The target is the putative regulatory protein Cha6605_5811, from the Terrabacteria group.

Target sequence: MVNVGFGNIVSTQRIVAIVSPDSAPIRRNISEARERGQLIDGTYGRRTRAVLIMDSGHVILSAIQPETIASRIQG

Starting minibinder sequence: SSKKKYKKKVLKLLKRLFGGMFEAIKKAVLKRVAHVETVEELVEELKKGVSLKVEVDGEEFEDIFLGAEALIEIVKQ

Modelled complex:
Amino acid sequence: MVNVGFGNIVSTQRIVAIVSPDSAPIRRNISEARERGQLIDGTYGRRTRAVLIMDSGHVILSAIQPETIASRIQG
Amino acid sequence: SSKKKYKKKVLKLLKRLFGGMFEAIKKAVLKRVAHVETVEELVEELKKGVSLKVEVDGEEFEDIFLGAEALIEIVKQ
Repeated sequence: MVNVGFGNIVSTQRIVAIVSPDSAPIRRNISEARERGQLIDGTYGRRTRAVLIMDSGHVILSAIQPETIASRIQG
Repeated sequence: SSKKKYKKKVLKLLKRLFGGMFEAIKKAVLKRVAHVETVEELVEELKKGVSLKVEVDGEEFEDIFLGAEALIEIVKQ
């Protein structure tokens, strides 16, 4: 289990990838997840710094940098 | 027996996520594990997940984390 900001806890084993939101393919992935009801916005209005791709197809937005989340997983 | 869709789903998610960059990601993963000699060693290396920097447009790198499921599906290809 890992905290991806503001007490939002996710199962480490279910994370497929953690990426930056800065590229067009990633932004498109976020838009598509929103449309299918699988977007979880965990930023609480702060700037999105990381995008977590879950094996369920859910997409989680975090205000914590990708490398910080990865460090917490690798621990 | 008829539905291992969760495994295929991970690979499909990766290809959808990375698009044209998928081959660069695969190459980086294979390079990271090129020194590993046994399946047992490979499994232990992949369990923690891997952080990669991948070249984009010839000059840029992005920090990408791949979890164990993603790594296993990439290596099995």

All structures and outcomes described here are computed predictions, plausible but not confirmed by measurement.

Q: What happens with S51A, in the binder's first strand?

A: The calculation strongly disfavors it, so the starting sequence remains the working design. S51 only grazes target A70 and Q74, and alanine has no stable contact with the target. The contacts do not explain so large a loss.

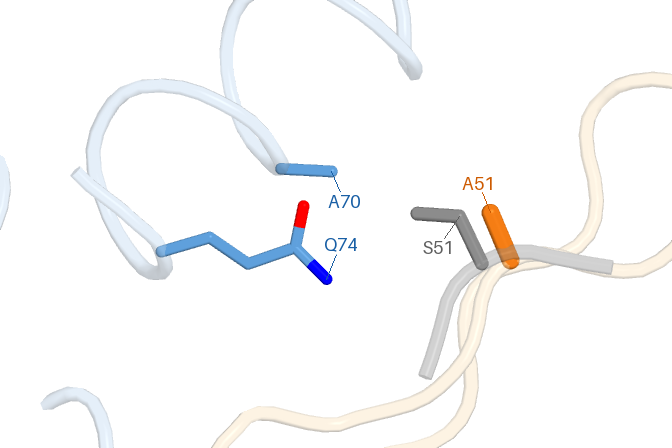
S51A beside target A70 and Q74, with the old side chain in gray, the new one in orange and target residues in blue. Here and below, any dashes link polar atoms that lie close in one sampled model; some don't hold up in repeat predictions, and the text doesn't count them.

Q: How does L14E, in the binder's first helix, compare?

A: It scores far below the working design and is dropped. L14 rests against target V16, whereas the glutamate variant cannot be placed reliably on the target. Putting a charge against a nonpolar side chain probably costs hydration without supplying a partner in return.

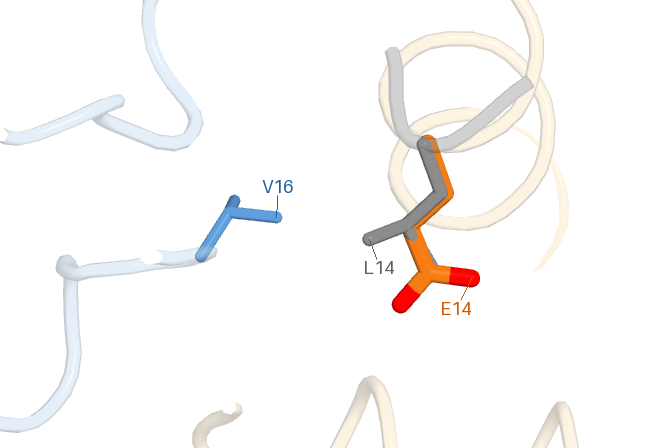
L14E near target V16.

Q: What is the combined effect of R16Q in the first helix and D63M and F65Y in the second strand?

A: A large predicted loss, and none is kept. Binder R16 and D63 sit near like charges, target R36 and E67 respectively. Binder F65 nestles against target I18, A70, I73 and Q74, and makes a backbone hydrogen bond with I18. The variant has no dependable pose. Tyrosine's hydroxyl may suit that largely nonpolar pocket poorly, but the three effects cannot be separated.

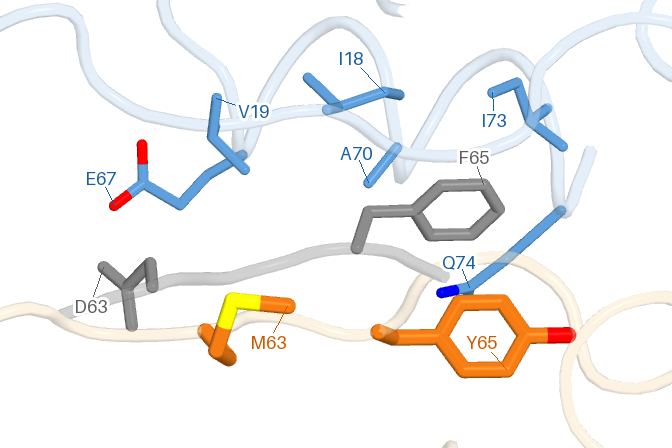
F65Y and D63M with target I18, V19, E67, A70, I73 and Q74.

Q: What does I64Y do in the binder's second strand?

A: It is predicted to be strongly deleterious and is discarded. I64 lies against target V19, and with tyrosine no convincing complex emerges. The long aromatic side chain may not fit where the binder's strand runs alongside the target's.

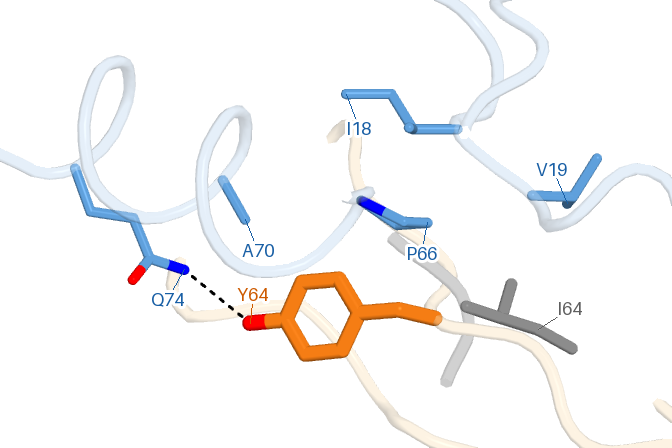
I64Y among target I18, V19, P66, A70 and Q74.

Q: How does the binder fare with V43Y, in its third helix?

A: The change is favored by the calculation and joins the working design. Neither valine nor tyrosine keeps in contact with the target, but binder K48, in a nearby loop, now leans on target Q74. The benefit may therefore be indirect, through the positioning of that loop.

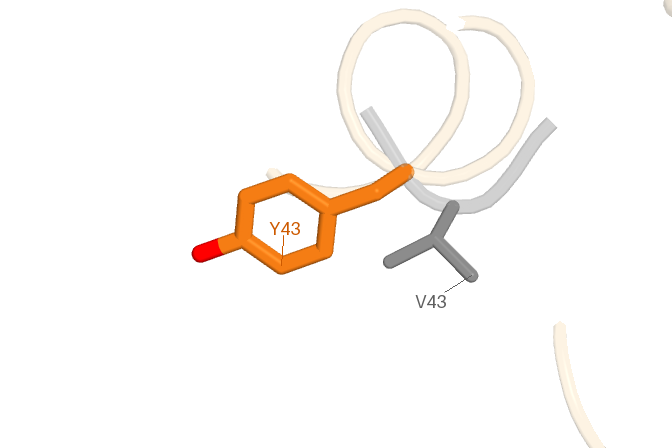
V43Y, with no target residue close enough to be drawn.

Q: What follows from K9Y in the first helix together with D63M and L66I in the second strand?

A: The variant scores below the working design and is set aside. Binder K9 touches target S56 and hydrogen-bonds to its backbone, and tyrosine does neither. The binder shifts, taking M63 from beside target E67 to A17 and V19. Where L66 only brushed the target, I66 meets its I15 and I18 and forms a backbone bond with V16. Meanwhile, binder Y6 loses target D55 and binder L14 loses target V16. The new nonpolar contacts apparently do not make up for the old arrangement.

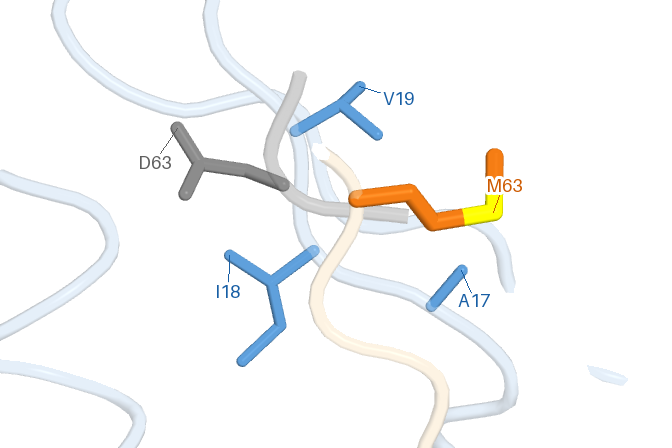
D63M near target A17, I18 and V19, with the old binder laid onto the new pose.

Q: What if the binder takes R16K, Y43V and S51L together?

A: The set is predicted to be neutral and is not carried forward. Binder K16 forms a salt bridge with target E32, where arginine sat near the like-charged R36. L51 reaches target E67 and A70, while position 43 stays off the interface. Binder Y6, however, loses target D55, and binder K9 loses its hydrogen bond to target S56. Gains and losses may cancel, and the serine hydroxyl at 51 seems dispensable in this setting.

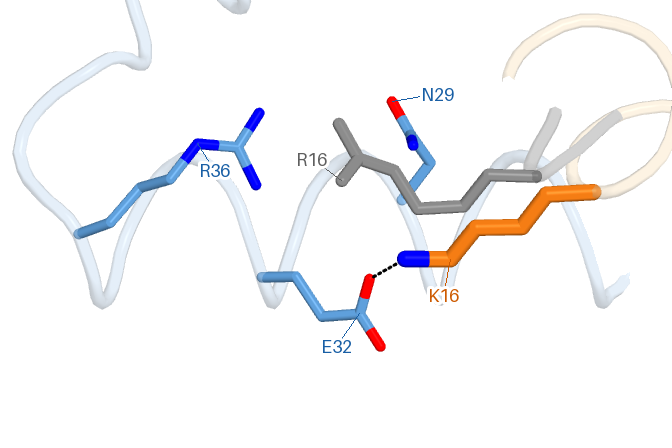
R16K with target N29, E32 and R36.

Q: What difference does V50L make in the binder's first strand?

A: It scores about level with the working design, which keeps V50. Both side chains just skim target Q74, so the extra carbon appears to find nothing useful to cover.

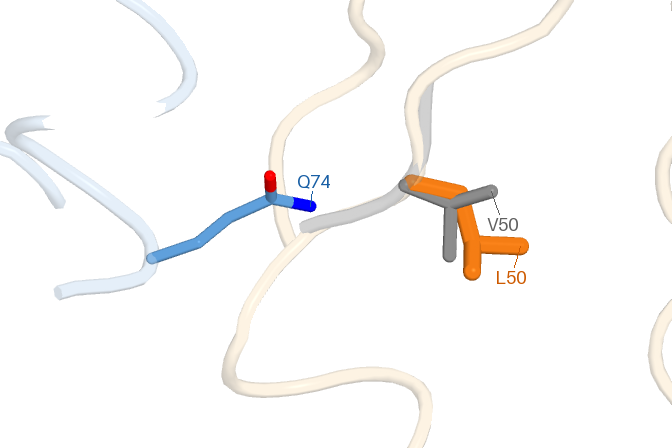
V50L beside target Q74.

Q: How does the calculation treat F65L on its own?

A: It strongly disfavors the change, and F65 stays. Phenylalanine spans target I18, A70, I73 and Q74, but the leucine variant has no reliable placement. Leucine is also hydrophobic, so the pocket probably depends on the size and flat shape of the ring.

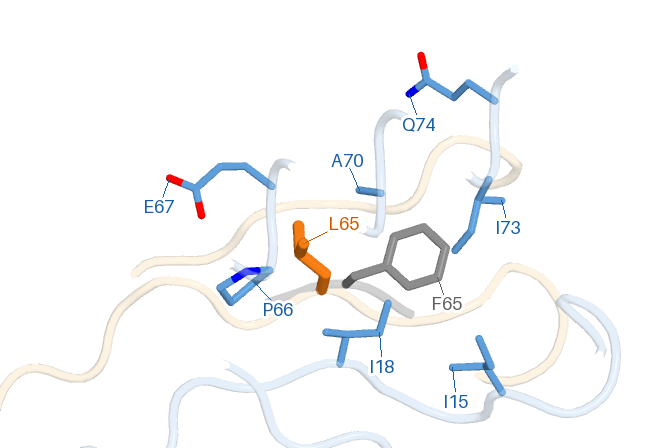
F65L among target I15, I18, P66, E67, A70, I73 and Q74.

Q: What is the result of L17Q, in the binder's first helix?

A: There is no clear predicted gain or loss, so L17 is retained. Glutamine keeps leucine's contacts with target I26, N29 and I53 and adds a hydrogen bond to N29. The site has both nonpolar and polar neighbors, and the new bond may offset the weaker hydrophobic character.

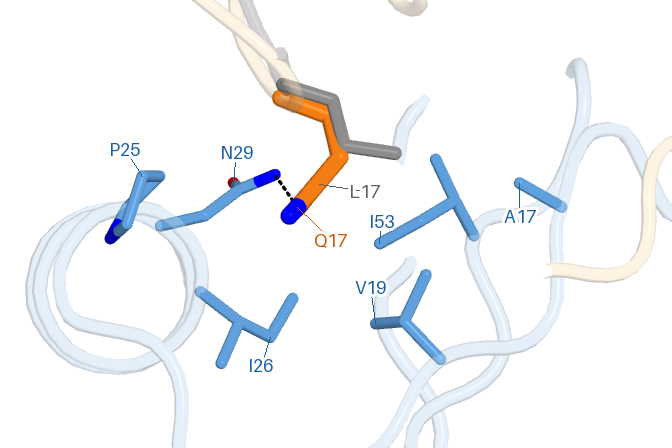
L17Q with target A17, V19, P25, I26, N29 and I53.

Q: Where does F65T leave the binder?

A: Far below the working design, so the change is rejected. With threonine replacing the ring between target I18, A70 and I73, the pose becomes uncertain. Threonine generally suits strands, but it is probably too small and polar to fill this pocket.

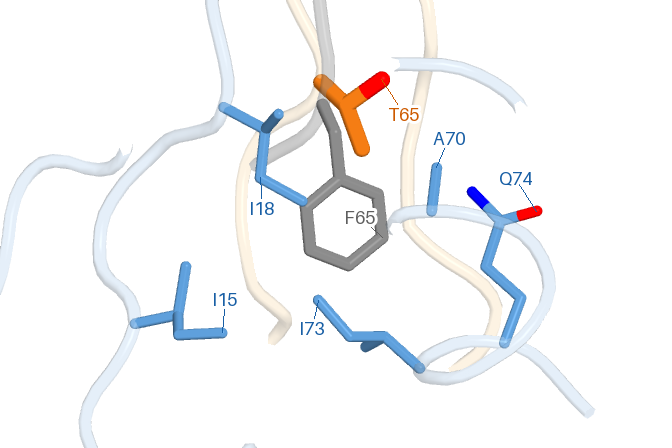
F65T with target I15, I18, A70, I73 and Q74.

Q: What comes of combining L17Y, V50A and F65L?

A: The trio is predicted to be strongly deleterious and is not kept. It alters the binder side chains facing target I26, N29 and I53, the edge of Q74, and the pocket around I18, and no trustworthy pose results. F65L alone gives a similarly large loss, so little can be learned about the other two changes.

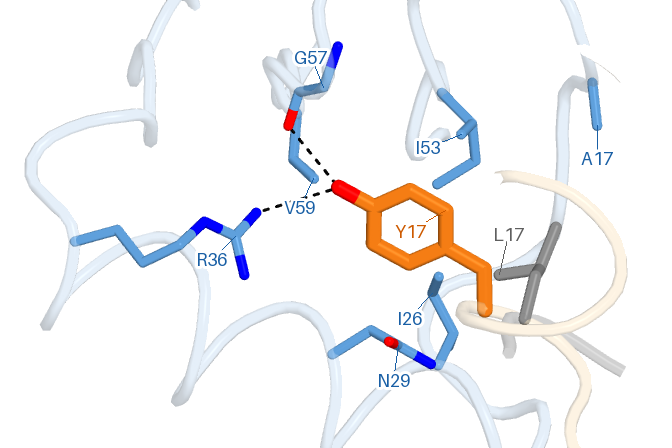
L17Y near target A17, I26, N29, R36, I53, G57 and V59.

Q: What does D63N do in the binder's second strand?

A: It brings a predicted gain and enters the working design. Aspartate places a negative charge near target E67, whereas asparagine, of nearly the same shape but uncharged, settles against that residue. Relief of repulsion is the likely reason, and the gain comes even though binder Y6 no longer packs against target D55.

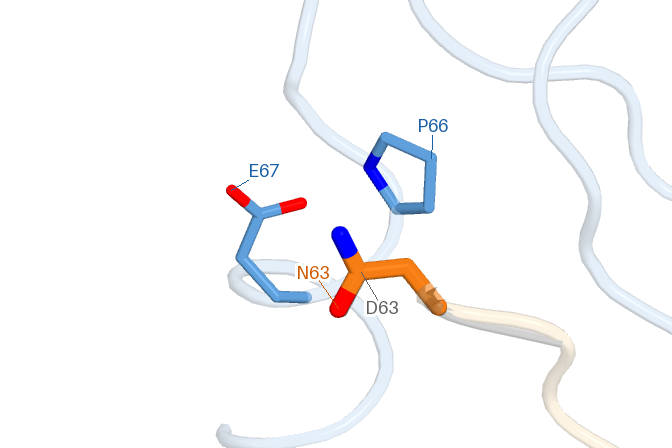
D63N beside target P66 and E67.

Q: How do Y6F and R16F in the first helix fare alongside K48L in the loop?

A: They are disfavored by the calculation and left behind. Binder F6 touches target D55 but lacks the hydroxyl to hydrogen-bond with it as Y6 does. F16 rests on target N29, which arginine only grazed, and L48 keeps the contact with target Q74. Binder K9 also lets go of target S56. Lost polar contacts around the target's D55 loop may contribute, though no single change can be blamed.

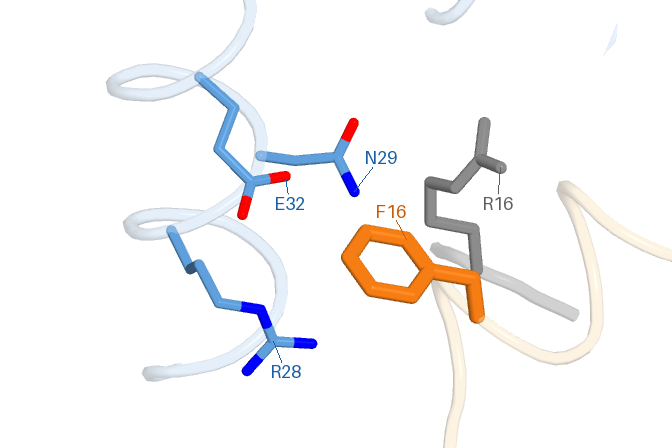
R16F with target R28, N29 and E32.

Q: What is the effect of L13I and R16K in the first helix with E73A in the fourth?

A: The combination is predicted to be beneficial, and all three changes pass into the working design. Binder K16 again forms a salt bridge with target E32. I13 keeps leucine's contact with target D55 but not G57, and binder position 73 has no lasting contact before or after. Elsewhere, binder Y6 packs against target D55 again, binder E69 is no longer close to that like charge, and binder K9 leaves target S56. Better charge pairing is a plausible explanation, but the credit belongs to the set.

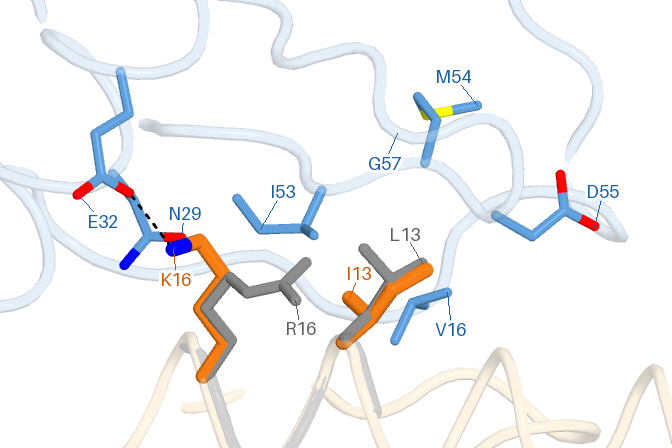
L13I and R16K with target V16, N29, E32, I53, M54, D55 and G57.

Q: What happens when K16R, F65L and L66Y are made together?

A: The variant scores far below the working design and is dropped. Binder R16 gives up the salt bridge with target E32 and lies near the positive R36. The binder shifts, leaving L65 against target A17 instead of in the pocket, while Y66, in place of a marginally involved leucine, reaches target I73. The backbone hydrogen bonds from binder 65 and G67 to target I18 and V16 disappear. F65L, already costly alone, could account for much of this.

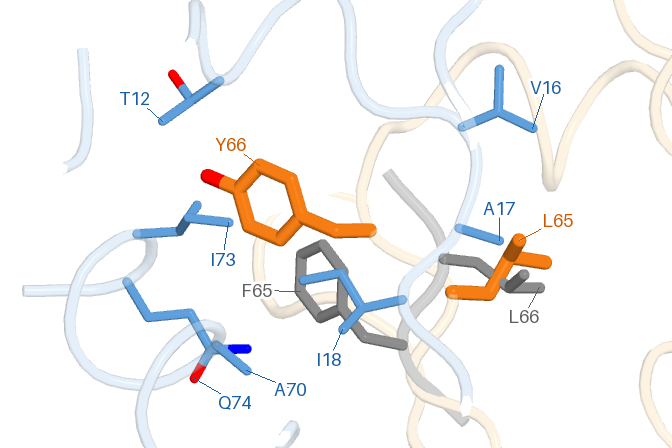
F65L and L66Y with target T12, V16, A17, I18, A70, I73 and Q74.

Q: How does F65W compare with the working design?

A: It is a predicted loss, though milder than with leucine or threonine, and it is not adopted. Tryptophan preserves the backbone bond with target I18 and the contacts with I18, A70 and I73, and it adds I15 and A17 while losing Q74. Binder N63 moves from target E67 to P66, and binder K16 comes near target R36. The larger ring seems to fit only by disturbing its surroundings.

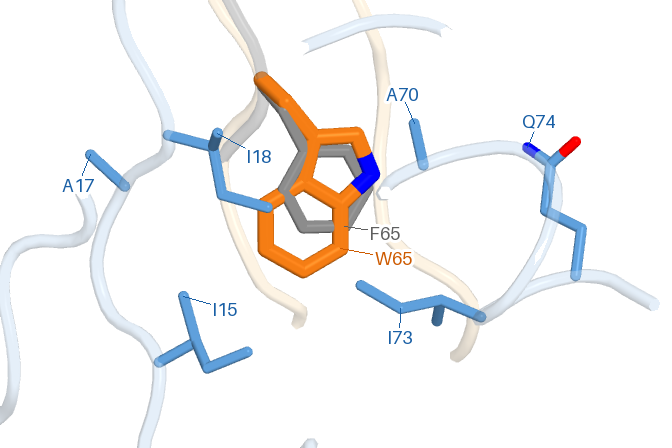
F65W among target I15, A17, I18, A70, I73 and Q74.

Q: What does K9V do in the binder's first helix?

A: It is predicted to be neutral, and the working design keeps K9. At this stage lysine hydrogen-bonds to the backbone of target D55, which valine scarcely reaches. That bond appears to add little, perhaps because water can readily take its place.

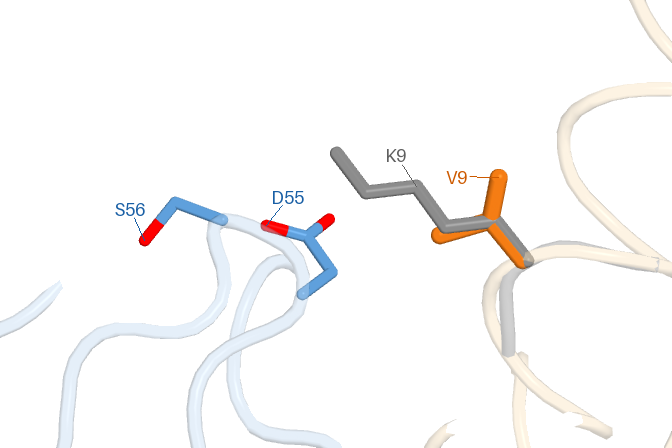
K9V near target D55 and S56.

Q: What is the outcome of F61I and F65I in the second strand with E69D in the fourth helix?

A: The calculation strongly disfavors the set, and it is discarded. Binder positions 61 and 69 remain in only faint contact with target S23 and Q13, respectively. I65 keeps the backbone bond with target I18 and touches P66 and A70, but no longer packs against I18, I73 or Q74. Binder K16 loses target E32, and binder K48 and G49 lose target Q74. An underfilled pocket would agree with the other small replacements at 65, although F65I is not isolated here.

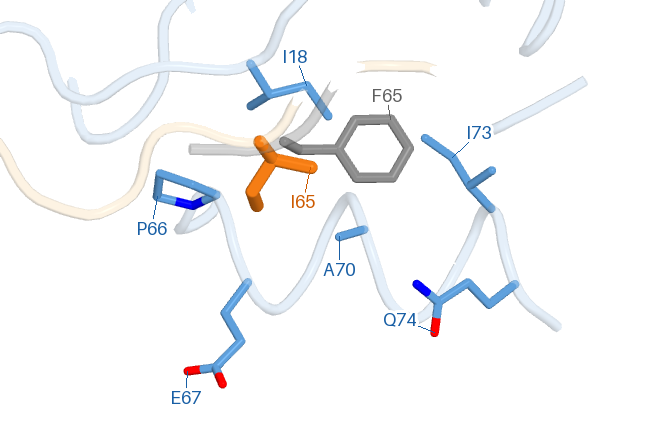
F65I with target I18, P66, E67, A70, I73 and Q74.

The best design overall carries L13I, R16K, V43Y, D63N and E73A. It scores far above the starting sequence, and its interface is predicted with confidence.

Final sequence: SSKKKYKKKVLKILKKLFGGMFEAIKKAVLKRVAHVETVEELYEELKKGVSLKVEVDGEEFENIFLGAEALIAIVKQ

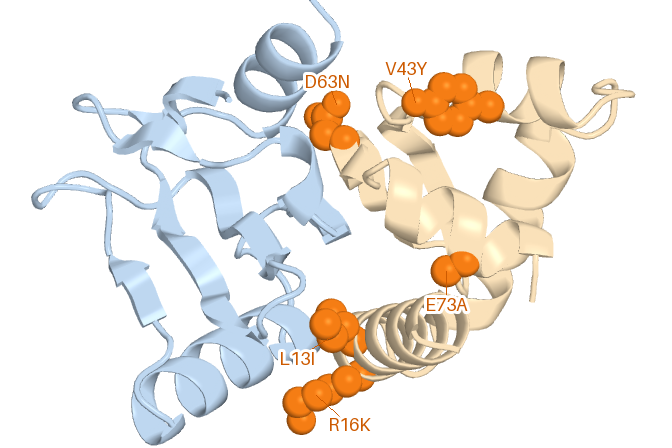
The whole final complex, with the target in pale blue, the binder in pale orange and the side chains that differ from the start as orange spheres.

Against this target, the predictions favor a binder that lays its backbone along the target's strand, with binder positions 65 and 67 hydrogen-bonding to target I18 and V16. Phenylalanine at 65 fills the adjoining pocket of target I18, A70, I73 and Q74, and every variant that replaces it scores lower. Nonpolar binder residues cover the strand itself, with L14 and A70 on target V16 and F18 on target V19. Binder position 17, facing target I26, N29 and I53, accepts either leucine or glutamine.

Around this core, the predictions favor an uncharged asparagine at binder 63, beside target E67. The best-scoring combination also has lysine at 16 paired with target E32, Y6 and I13 against target D55, and K48 and G49 at target Q74. Tyrosine at 43 is favored despite lying off the interface, while the single changes at binder 9 and 50 matter little. The predictions argue against a smaller or larger side chain at binder 65, glutamate at 14, tyrosine at 64, alanine at 51 and a negative charge facing target E67.